The target is a bacterial DUF2442 domain-containing protein.

Target sequence: MSFMKRTRMKQARIVSVKPVAESGRLSIGWQDGTEDSVDIRDLLGRLKGLAPLRRAATFRRAKVGQWGWSVVWPGRRDIGAETLWRLAREQAGDIMPTQAFRQWRSTNGLTLDGAAQALGLSRRIVAYYDSGTRMIPKTVWLATMGYDSSRRKRAA

Starting nanobody: EVQLVESGGGLVQPGGSLRLSCTASGMILRIILMGWYRQAPGNQRELAATIHSYGYILYADSVKGRFTISRDKNTVYLQMNSLKPEDTAVYYCHLRLFSSDGSLVSYWGQGTQVTVSS

All structures here, and all judgments of stronger, weaker or unchanged binding, are computed rather than measured.

Problem: The nanobody's Ile32, in CDR1, rests against target Trp141. How does p.Ile32Asp affect predicted binding strength?

Solution: Predicted binding strength falls sharply, and no reliable complex emerges. A charged carboxylate probably suits this aromatic surface poorly. The starting nanobody remains the current lead.

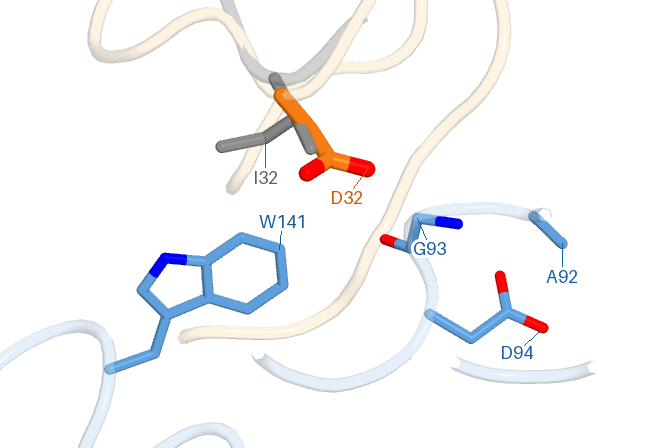
p.Ile32Asp is overlaid on the earlier pose near target Trp141, with the old side chain gray, the new orange and target residues blue. The close-ups each come from a single predicted structure, whose polar contacts are dashed; a bond that most other predictions lack is treated as absent in the text.

Problem: In CDR2, Tyr54 contacts target Pro97, Gln99 and Ala100, and its backbone hydrogen-bonds to Gln103. Nanobody Tyr59 grazes target Arg25. Do p.Tyr54Arg and p.Tyr59Phe push predicted affinity up or down?

Solution: Down. Arg54 keeps the same partners, but the nanobody shifts, losing hydrogen bonds to target Gln91 and Asp39. Those losses may explain the decline.

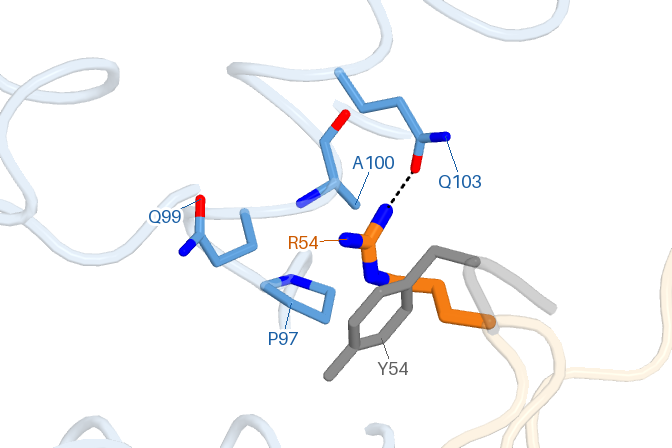
p.Tyr54Arg is shown with target Pro97, Gln99, Ala100 and Gln103.

Problem: CDR1's Leu33 brushes target Gln91, Ala92 and Gly93, while CDR2's Leu58 leans on target Asp39. What's the predicted verdict on p.Leu33Phe with p.Leu58Gly?

Solution: Unfavorable: weaker predicted binding. Neither new residue holds a contact, and the shifted nanobody again loses its bonds to target Gln91 and Asp39. One or both leucines may help seat CDR2.

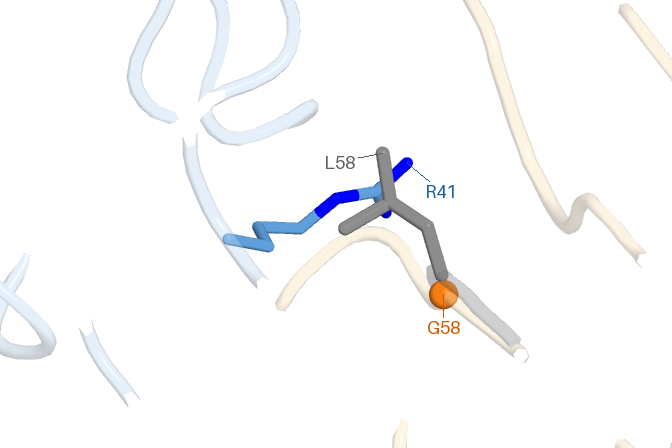
p.Leu58Gly appears near target Arg41, with the earlier nanobody overlaid on the new pose.

Problem: Ile32 touches target Trp141, and CDR2's His52 lies against target Gln91, hydrogen-bonding to its backbone. What is the impact of p.Ile32Ala with p.His52Lys?

Solution: Computed binding strength drops greatly, leaving no dependable pose. Reduced nonpolar contact, the added charge or both could be responsible.

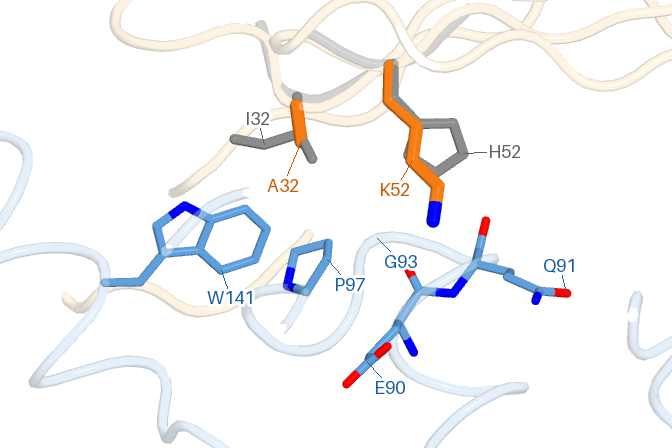
p.Ile32Ala and p.His52Lys are overlaid on the earlier pose near target Gln91 and Trp141.

Problem: Tyr54 covers target Pro97, Gln99 and Ala100. In your opinion, does p.Tyr54Asn raise or lower modelled affinity?

Solution: It lowers modelled affinity steeply, and the nanobody's placement becomes uncertain. Asparagine is probably too small and polar to replace the ring.

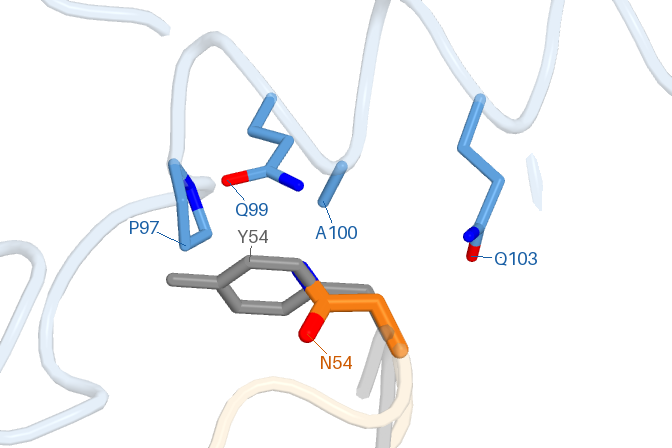
p.Tyr54Asn is overlaid on the earlier pose near target Pro97, Gln99 and Ala100.

Problem: His52 bonds to the backbone of target Gln91, while CDR3's Ser99 has no lasting contact. What's the verdict on p.His52Phe with p.Ser99Gly?

Solution: Favorable: stronger predicted binding, making this design the current lead. Phe52 meets target Gln91, Pro97 and Trp141, while Gly99 stays unengaged. The pose shifts, Ser53 gains a hydrogen bond to target Trp141, and Tyr54 trades target Pro97 and Gln99 for packing against Met96 and Gln103. A nonpolar ring plausibly suits the proline and tryptophan, although glycine may also contribute.

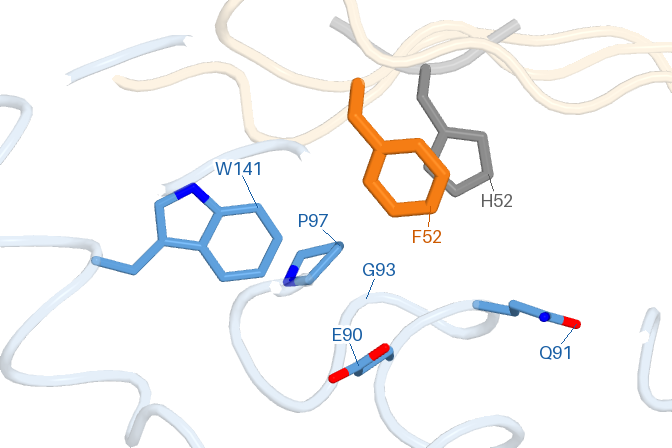
p.His52Phe is shown with target Gln91, Pro97 and Trp141.

Problem: Tyr54 now nestles among target Met96, Ala100, Gln103, Trp104 and Thr144, hydrogen-bonding to Thr144 and the Met145 backbone. What is the impact of p.Tyr54Arg alone?

Solution: Expected binding strength decreases sharply, with no trustworthy pose. Flexible, charged arginine probably cannot reproduce tyrosine's fit in this largely nonpolar site.

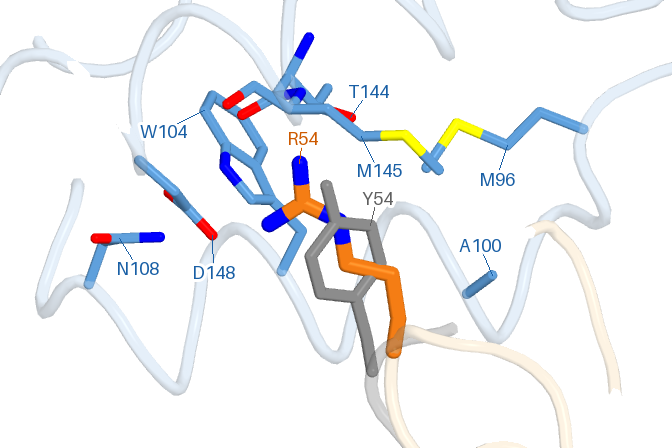
p.Tyr54Arg is overlaid on the earlier pose near target Met96, Trp104 and Thr144.

Problem: CDR2's Tyr56 lies on target Pro97 and Gln99, its backbone bonding to Gln103. CDR3's Gly102 bonds through its backbone to target Lys138. Do p.Tyr56Asn and p.Gly102Glu move predicted affinity up or down?

Solution: Far down. Asn56 only skims the target, Glu102 touches target Leu142, and Ser53 loses its bond to target Trp141. Losing either the ring or glycine's backbone bond could matter.

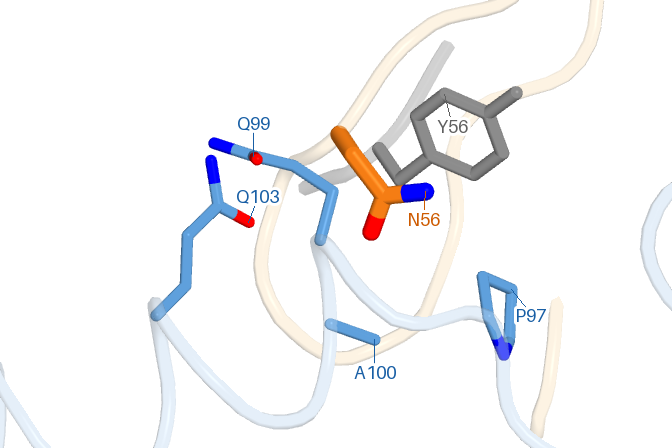
p.Tyr56Asn is shown with target Pro97, Gln99 and Gln103.

Problem: CDR1's Arg30 contacts target Met145, and CDR2's Ser53 hydrogen-bonds to target Trp141. What's the verdict on p.Arg30Glu with p.Ser53Gly?

Solution: Indifferent: no real change in predicted binding, so the current lead stays. Glu30 still touches target Met145, but Gly53 loses the bond. As the pose shifts, Tyr54 returns to target Pro97 and Gln99, perhaps offsetting lost contacts.

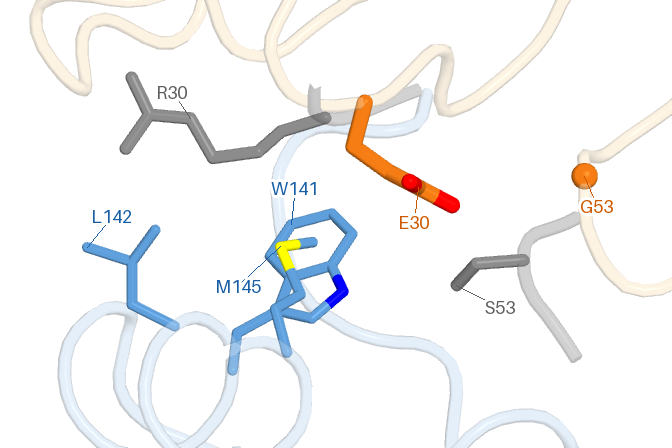
p.Arg30Glu and p.Ser53Gly are shown with target Trp141, Leu142 and Met145.

Problem: Arg30 rests on target Met145, and CDR3's Leu104 on target Asp94 and Lys138. What is the impact of p.Arg30Gly with p.Leu104Arg?

Solution: Predicted binding strength decreases. Gly30 scarcely reaches target Met145, while Arg104 keeps both partners and bonds to the target's Asp94 backbone. Lost packing, or positive charge near target Lys138, may outweigh that bond.

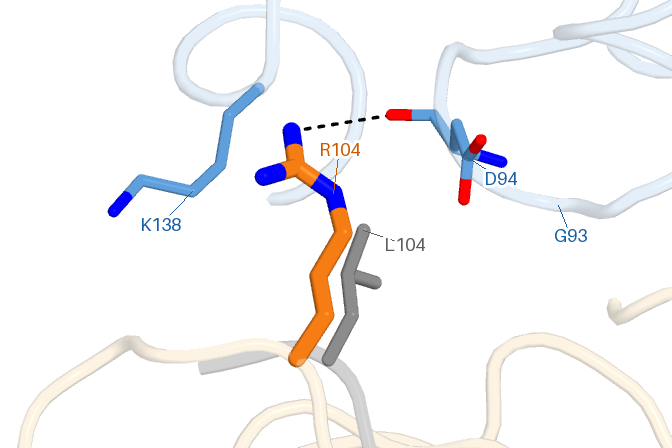
p.Leu104Arg is shown with target Gly93, Asp94 and Lys138.

Problem: Ile32 meets target Trp141, and Tyr54 fills the site around target Met96 and Trp104. Which way do p.Ile32Leu and p.Tyr54Ala push computed affinity?

Solution: Steeply down, without a credible pose. Removing the tyrosine ring is a likely cause, although leucine's different branching may also hurt.

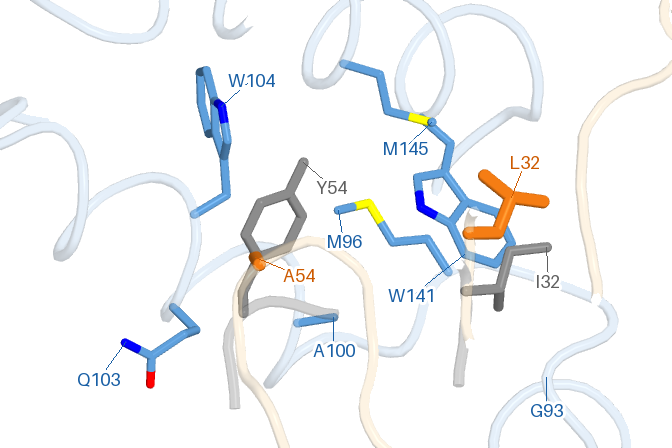
p.Ile32Leu and p.Tyr54Ala are shown with target Met96, Trp104 and Trp141.

Problem: Tyr59 now bonds through its backbone to target Arg41, and Leu104 contacts target Asp94 and Lys138. What's the verdict on p.Tyr59Glu with p.Leu104Ile?

Solution: Favorable: stronger binding is expected, and this becomes the current lead. Both positions keep their contacts. Ile32 also reaches target Gly93, but it does so in the unfavorable Arg104 design too, so contacts explain little. Glutamate may complement the charge of target Arg41, or isoleucine may fit more snugly.

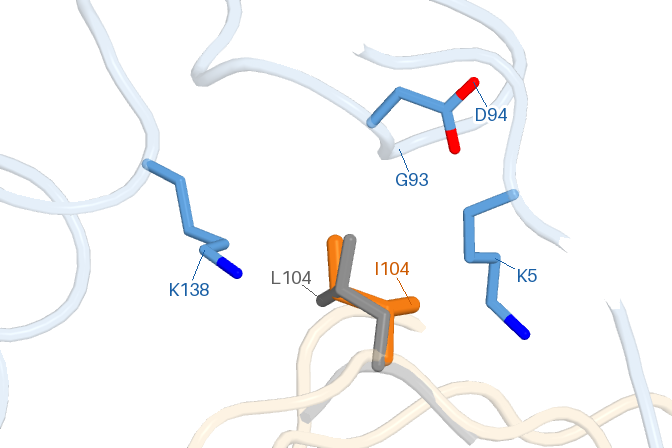
p.Leu104Ile is shown with target Gly93, Asp94 and Lys138.

Problem: CDR3's Ser103 makes no persistent target contact. What is the impact of p.Ser103Val?

Solution: Modelled binding strength falls sharply, and the pose becomes unreliable. Contacts do not explain this; branched valine might distort the loop.

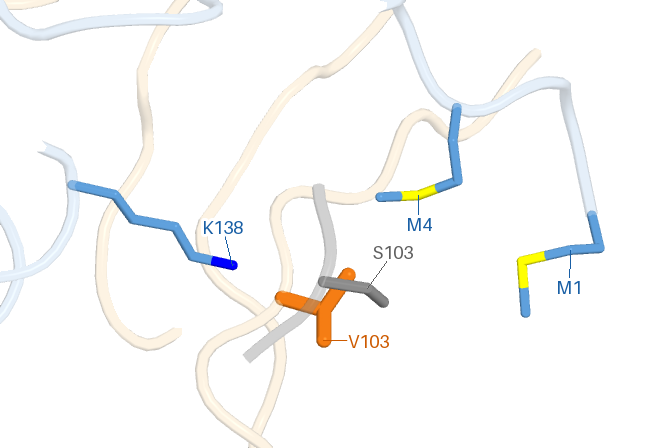
p.Ser103Val is shown with target Met1, Met4 and Lys138.

Problem: Phe52 touches target Gln91, Pro97 and Trp141, while CDR3's Ser106 has no regular partner. Would you expect p.Phe52Ser with p.Ser106Phe to send affinity up or down?

Solution: Far down, by prediction, with no convincing complex. Serine probably leaves a gap where the ring sat, though the added bulk of Phe106 could share the blame.

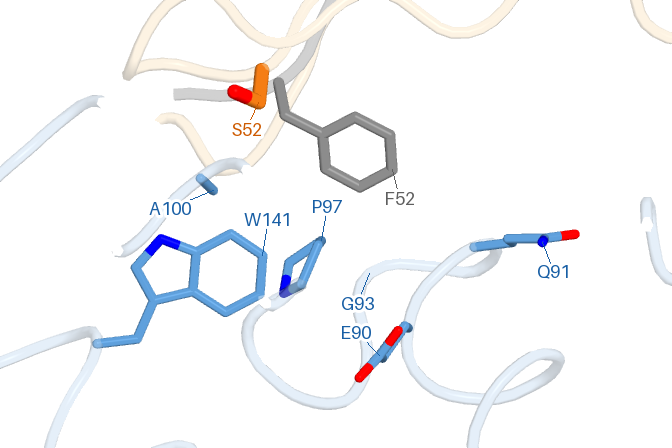
p.Phe52Ser is overlaid on the earlier pose near target Gln91, Pro97 and Trp141.

Problem: Ile32 sits against target Gly93 and Trp141. What's the verdict on p.Ile32Val?

Solution: Favorable: stronger predicted binding, and the mutation joins the current lead. Val32 keeps both partners, so contacts alone give no explanation. Valine is still nonpolar and branched, and its smaller size may ease the fit.

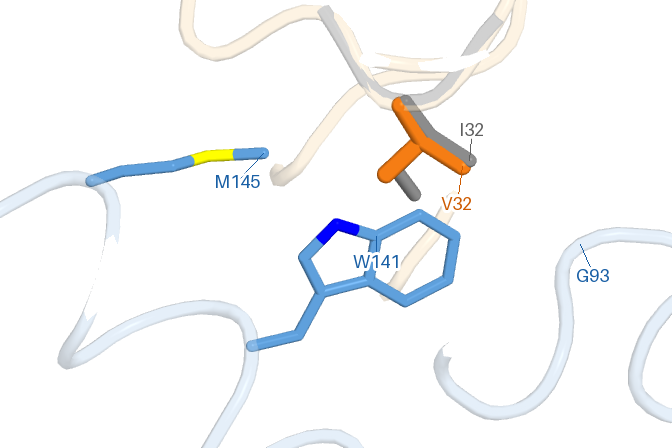
p.Ile32Val is shown with target Gly93, Trp141 and Met145.

Problem: CDR1's Ile31 grazes target Met145. CDR3's Arg96 forms a salt bridge with target Asp94 and bonds to the Ala92 backbone. What is the impact of p.Ile31Leu with p.Arg96Pro?

Solution: Computed binding strength decreases greatly, and no reliable arrangement emerges. Proline can supply neither of arginine's interactions and may bend CDR3, although the effect of Leu31 cannot be separated.

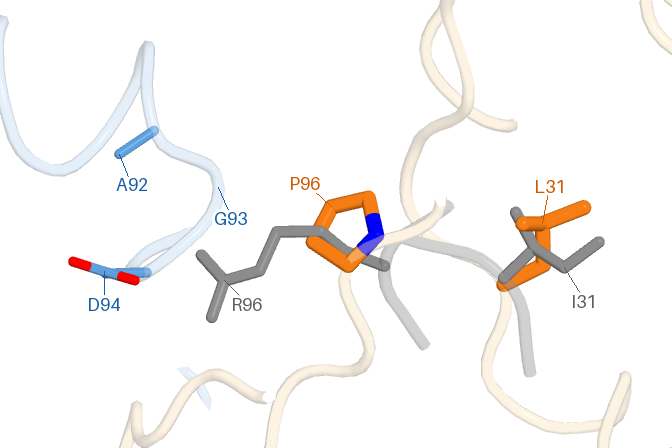
p.Ile31Leu and p.Arg96Pro are overlaid on the earlier pose with target Ala92, Gly93 and Asp94.

The best design carries p.Ile32Val, p.His52Phe, p.Tyr59Glu, p.Ser99Gly and p.Leu104Ile. It is predicted to bind far better than the starting nanobody, with a confidently modelled interface.

Final sequence: EVQLVESGGGLVQPGGSLRLSCTASGMILRIVLMGWYRQAPGNQRELAATIFSYGYILEADSVKGRFTISRDKNTVYLQMNSLKPEDTAVYYCHLRLFGSDGSIVSYWGQGTQVTVSS

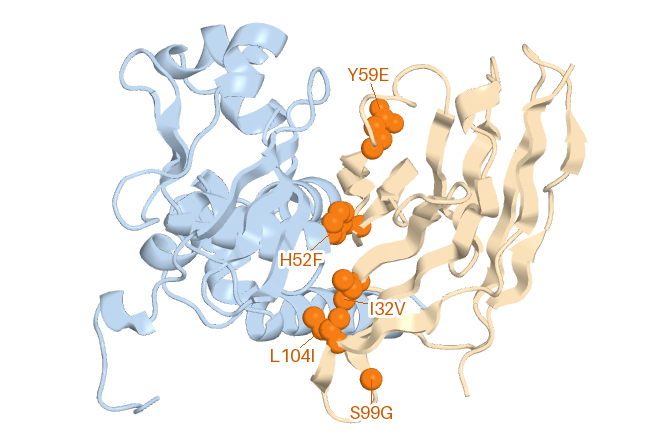
The whole final complex shows the target in pale blue, the nanobody in pale orange and the mutated side chains as orange spheres.

For this target, the predictions favor an aromatic CDR2: Phe52 against target Pro97 and Trp141, Tyr54 among target Met96, Trp104 and Thr144, and Tyr56 over target Pro97 and Gln99. The evidence is most direct for Tyr54, where single replacements fare badly. They also favor a compact nonpolar residue at nanobody position 32, preferably valine, beside target Trp141.

In CDR3, the favored design keeps Arg96 paired with target Asp94, Gly102 and Ile104 at target Lys138, and the unvaried Phe98 across the target helix bearing Trp141 and Met145. Acidic residues may suit the area around target Arg41, which bonds to the nanobody's Glu59 backbone and forms a salt bridge with framework Asp61.

The predictions argue against aspartate at nanobody position 32, loss of the ring at 54 and valine at 103. Less certainly, because the mutations come in pairs, they discourage small residues at 52, 56 or 58, proline at 96 and arginine at 104.